Scientist: What surface does the binder cover on this target, a DUF3006 family protein from Oscillospiraceae?

Colleague: It covers a sheet with many charged side chains and a helix bearing arginines and a hydrophobic patch. All structures and outcomes here are computed, not measured.

Scientist: The target sequence is MKTWVIDRFEGEYAVCEGEDGKMKDFAKVWLPSYAKEGDVLKEHDDGSFTVDLHETKARRERTRALFDSLVEK

Our first template, the design to beat, is SEEEIEERALLLLFLIVAKDPELRDEAIEQLKKKLEEGSEEAKELYEEIKELLEEAERYRKSGDIERLERVRIEREIYKKIGELLRDWLRKKRQ

What happens with binder mutations L12F, R24N, R67V and L68H?

Colleague: That variant is predicted to bind far worse. In the template, L12 touches target L70, R24 pairs with target D7, and L68 rests on target K24 and D25. R67, in helix 4, lies across target E10, Y13 and V15 and forms a salt bridge with D25. Valine lacks that reach and charge, but the variant has no reliable pose to reveal the cause.

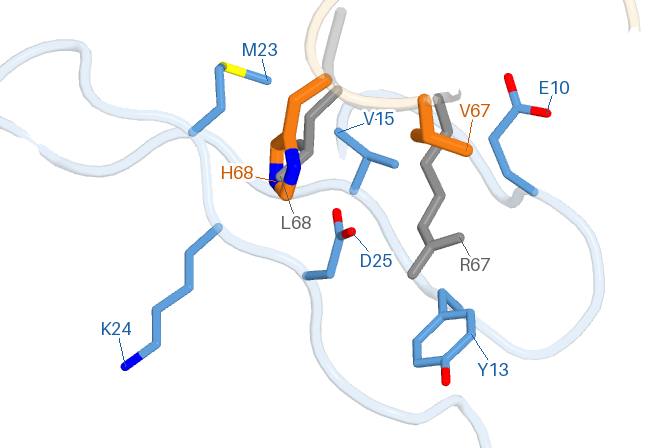
R67V and L68H near target Y13, K24 and D25, with old side chains gray, new ones orange and target residues blue. Dashes in these pictures mark polar contacts in a single prediction; a bond that most other predictions lack is treated as absent in the text.

Scientist: And R67W with E74Q, both in helix 4?

Colleague: They are expected to reduce affinity greatly. Neutral side chains cannot keep R67's salt bridge to target D25 or E74's to target R8. That may be why, though the new placement is uncertain.

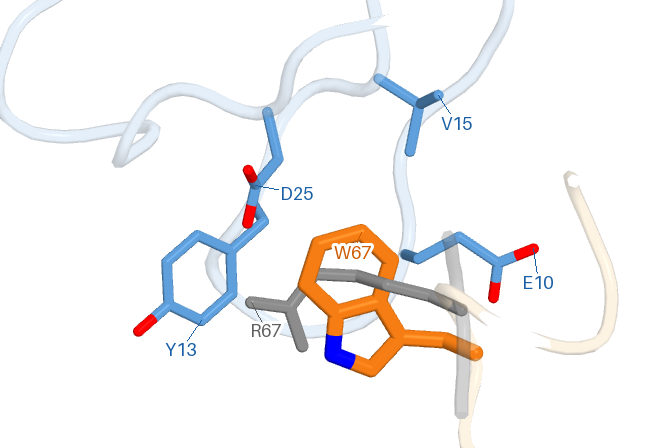
R67W beside target E10, Y13, V15 and D25.

Scientist: What about L12K and V71T?

Colleague: The pair is predicted to bind worse. K12 still touches target L70 and adds L66. T71 stays against target V15 and M23 and hydrogen-bonds to target R8, which valine only leaned on. Polar groups may be costly beside these hydrophobic residues.

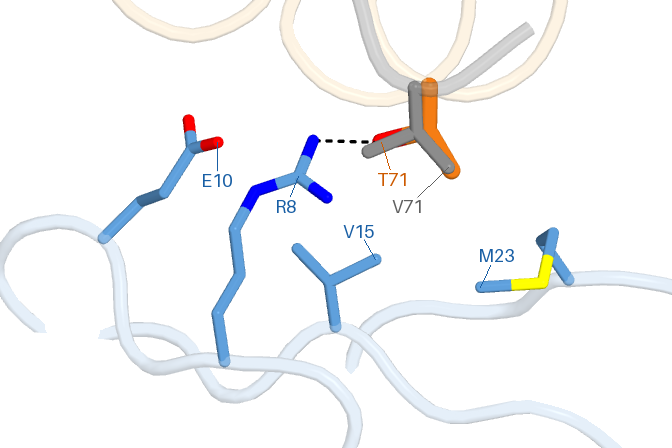
V71T among target R8, V15 and M23.

Scientist: Next come A9W and K19Q, in helix 1.

Colleague: Expect them to reduce affinity. A9 only grazes target L70, while K19 pairs with target E17 and hydrogen-bonds to target R59 through a backbone contact. Tryptophan adds bulk and glutamine removes charge, but without a dependable pose I can't blame either.

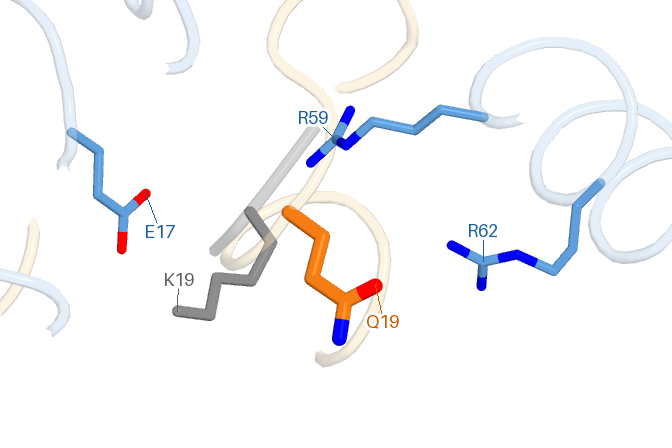
K19Q near target E17 and R59.

Scientist: How do E26L, R60A, R67D and L68M fare?

Colleague: This design is predicted to bind much worse, and its pose is unresolved. Alanine ends binder R60's possible repulsion with target R8, but leucine forfeits E26's salt bridge to target R64. D67 would also bring negative charge toward target E10 and D25, a likely clash.

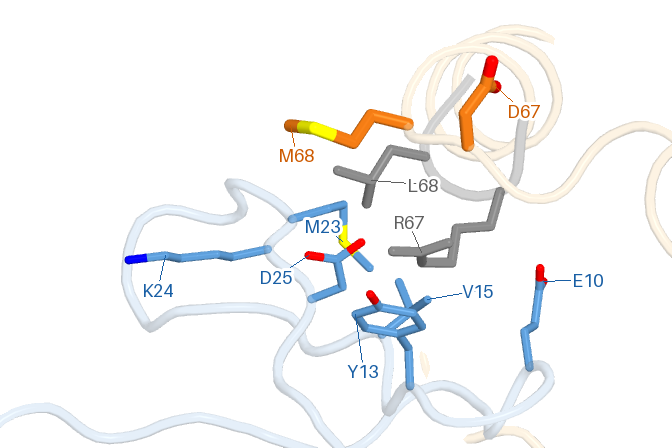
R67D and L68M, laid onto the template's pose, near target E10, K24 and D25.

Scientist: And D20A, in the first loop, with R75K in helix 4?

Colleague: These are expected to enhance affinity, giving a new template. K75 keeps arginine's salt bridges to target D7 and E17 and its packing on target M23. A20 gives up aspartate's bridge to target R59, but binder E22 takes over, switching from target R60. Binder I16 also gains target L66. The rearrangement may help, though neither mutation is isolated.

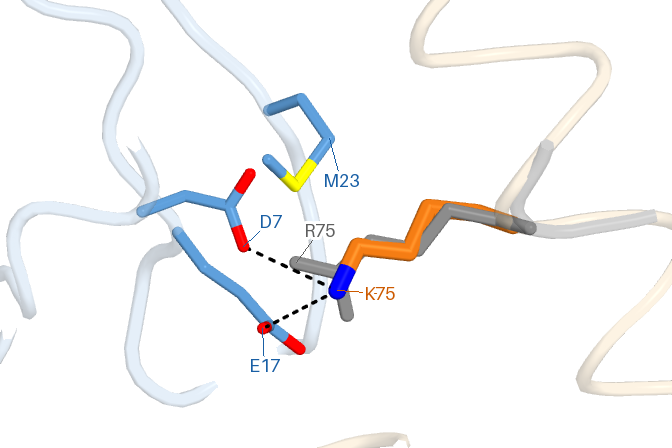
R75K beside target D7, E17 and M23.

Scientist: What do P21K and V71L do to that template?

Colleague: It is then predicted to bind far worse. P21 sits against target D7 and may stiffen the loop, while V71 nestles among target R8, V15 and M23. Leucine could crowd that spot, but no trustworthy pose emerges.

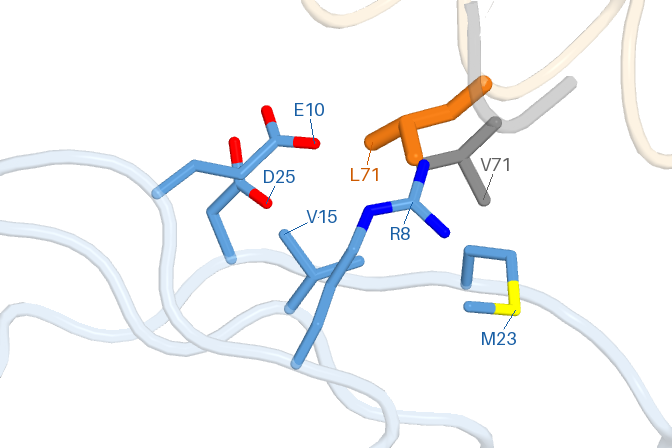
V71L near target R8, V15 and M23.

Scientist: Suppose we make I16P, P21G, E26P and K34E.

Colleague: They are expected to reduce affinity sharply, with no clear binding geometry. I16 and E26 both touch target F67 from within helices, which proline tends to break. Glycine may loosen the loop, and K34 hardly reaches the target.

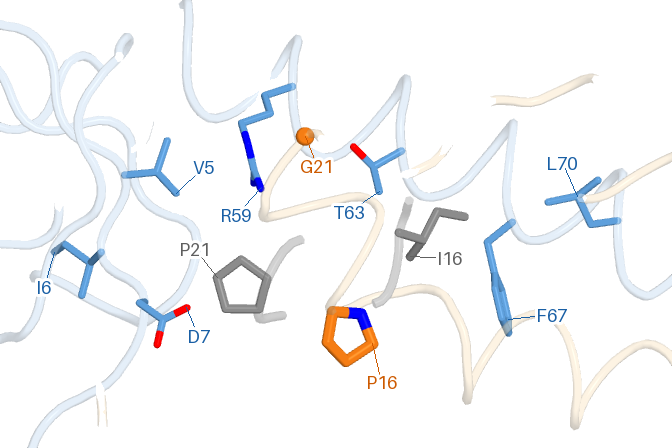
I16P and P21G, laid onto the template's pose, near target D7, T63 and F67.

Scientist: And the aromatic set L23Y, R24Y, E26Y and V71F?

Colleague: It is predicted to bind far worse. L23 fits against target T63, R64 and F67, where a ring may be too large, as it may be at binder position 71. The salt bridges of R24 and E26 would go too. The pose is too uncertain to confirm this.

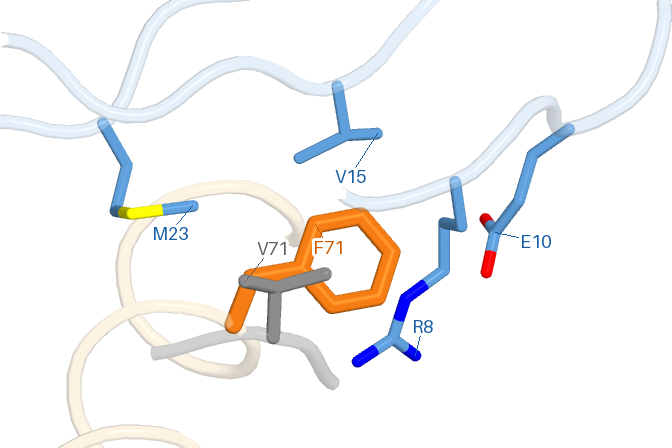
V71F near target R8, V15 and M23.

Scientist: What about E26K, Q30K, I73N and K75R?

Colleague: That step is expected to reduce affinity. K26 still touches target F67 but now faces target R64 with like charge, a plausible cause. K30 and R75 keep their predecessors' partners, and position 73 has no lasting contact either way.

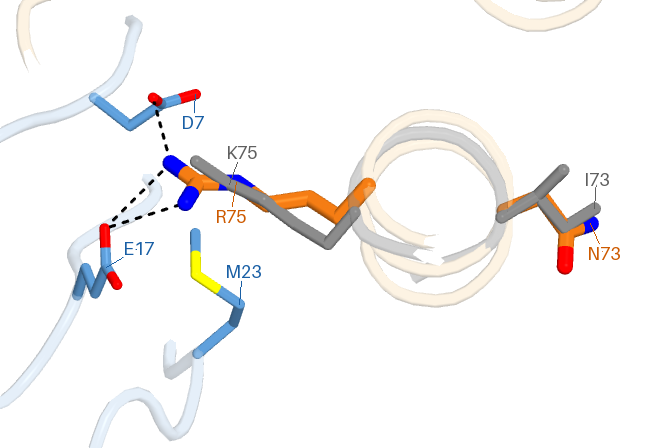
K75R and I73N, with target D7, E17 and M23.

Scientist: Then A9V, K19V, R24L and Q30W?

Colleague: The result is predicted to bind worse. V9 still just brushes target L70, while V19 and L24 lose the salt bridges to target E17 and D7. W30 keeps target V71 but leaves target F67, as does binder I16. Either kind of loss could contribute.

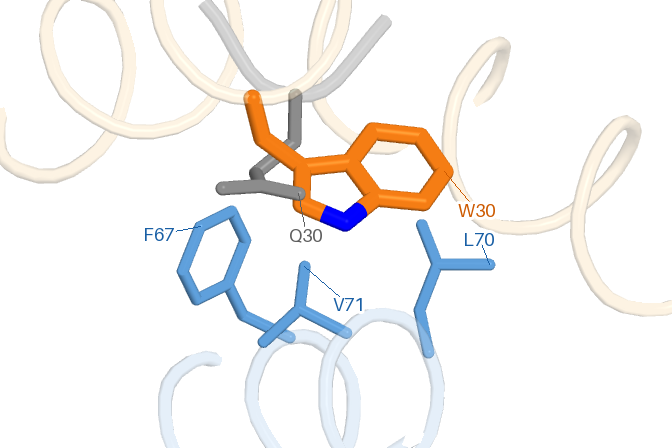
Q30W near target F67, L70 and V71.

Scientist: How about V17N and K19M, in helix 1?

Colleague: Predicted affinity is essentially unchanged, so the template stays. Position 17 remains off the interface. M19 keeps the backbone hydrogen bond with target R59 but loses the bridge to target E17, suggesting that bridge is dispensable. Meanwhile, binder R8 reaches target S69 and L70 as binder L13 lets go of target F67 and L70, perhaps an even trade.

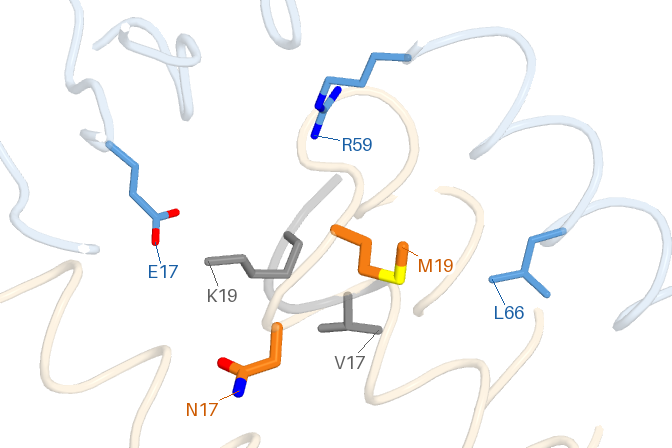
K19M and V17N, with target E17, R59 and L66.

Scientist: And L31V, L68T, V71A and R72E?

Colleague: This variant is predicted to bind far better and becomes the template. T68 adds target M23 to leucine's partners, K24 and D25. A71 leaves target R8 and V15 but keeps M23. Unlike the arginine, E72 engages target M23, packing against it and hydrogen-bonding to its backbone. Position 31 stays out of contact. Smaller side chains may let helix 4 settle closer, but the credit belongs to the group.

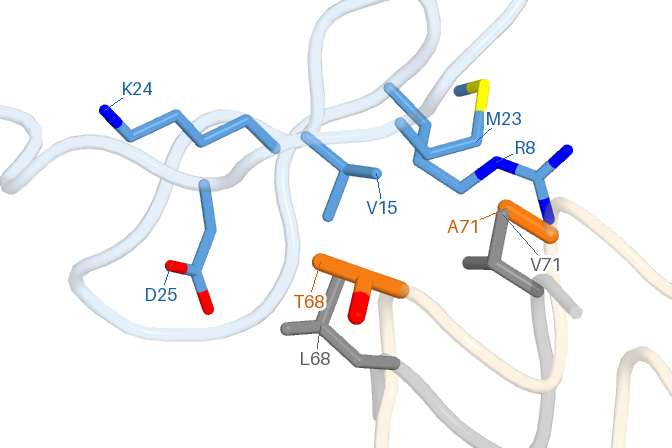
L68T and V71A near target V15, M23, K24 and D25.

Scientist: What follows from I73R and Y78L, also in helix 4?

Colleague: They are expected to reduce affinity greatly. Neither position steadily touches the target before or after, and only binder P21's contact with target G38 disappears. The contacts don't explain it, though the binder's own packing might suffer.

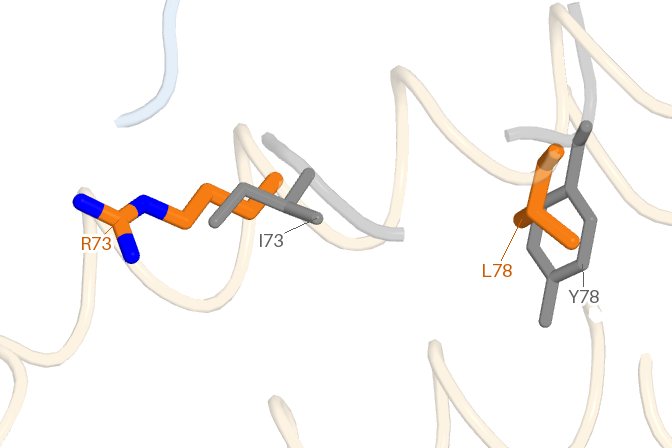
I73R and Y78L, with no target residue close enough to draw.

Scientist: And A9L, A18Y, R24Y and E72F?

Colleague: That combination is predicted to bind much worse. L9 and Y18 lose the alanines' faint contacts. Y24 has only a hydrogen bond to target D7 in place of a salt bridge, and F72 loses the hydrogen bond to target M23, scarcely touching it. Those polar losses may matter, although helix 1's contacts also shift.

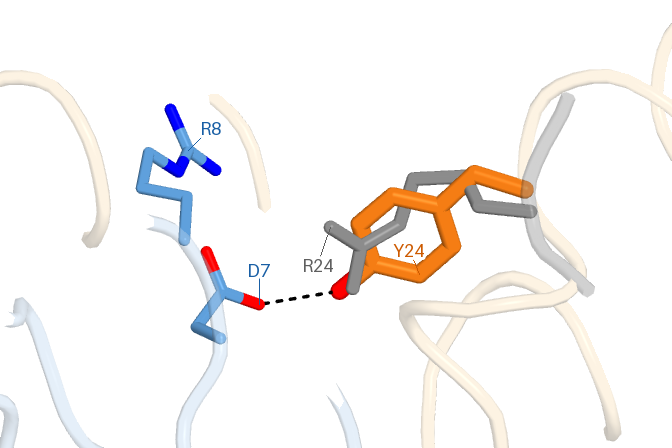
R24Y beside target D7 and R8.

Scientist: What about R24K with R67N?

Colleague: Expect them to reduce affinity severely. Despite keeping the charge, K24 no longer holds target D7. N67 still touches target E10 and V15, but loses Y13 and merely hydrogen-bonds to D25. Arginine's reach and broad charged tip may matter at either site.

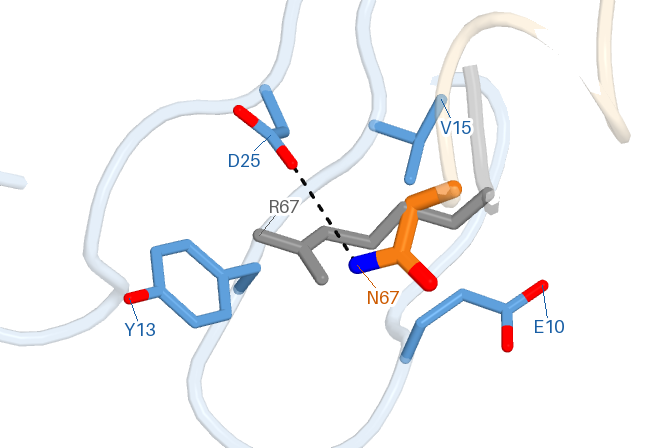
R67N near target E10, Y13, V15 and D25.

Scientist: Which design is best overall?

Colleague: The one carrying D20A, L31V, L68T, V71A, R72E and R75K. It has a confidently modelled interface and is predicted to bind far better than the start.

Its sequence is SEEEIEERALLLLFLIVAKAPELRDEAIEQVKKKLEEGSEEAKELYEEIKELLEEAERYRKSGDIERTERAEIEKEIYKKIGELLRDWLRKKRQ

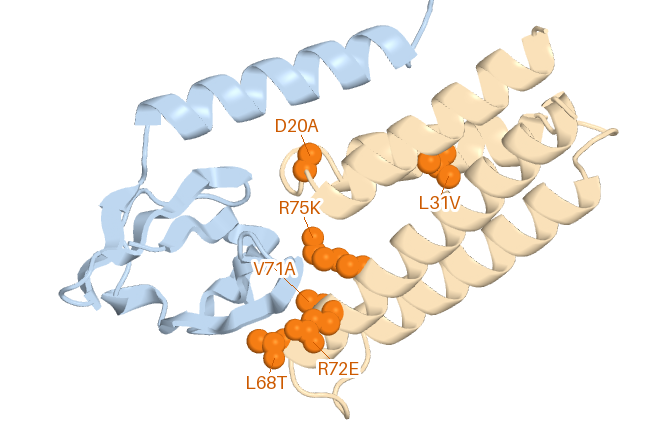
The final complex, target pale blue and binder pale orange, with side chains that differ from the start as orange spheres.

Scientist: So what does this target want?

Colleague: On its helix, the predictions favor hydrophobic binder residues L12, L13, I16 and L23 around target L66, F67 and L70, with acidic E22 and E26 facing target R59 and R64. On its sheet, they favor binder R24 at target D7, R67 at Y13 and D25, R70 at E10, E74 at R8, and K75 at D7 and E17. Around target M23, they favor the binder's compact T68 and A71 together with hydrogen-bonding E72.

Mutations always come in groups here, so single assignments remain inferences. Still, the predictions argue against replacing binder R24 or R67, enlarging position 71, making position 26 positive, putting proline in helices, or assuming that I73 and Y78 are free to change because they lie off the interface.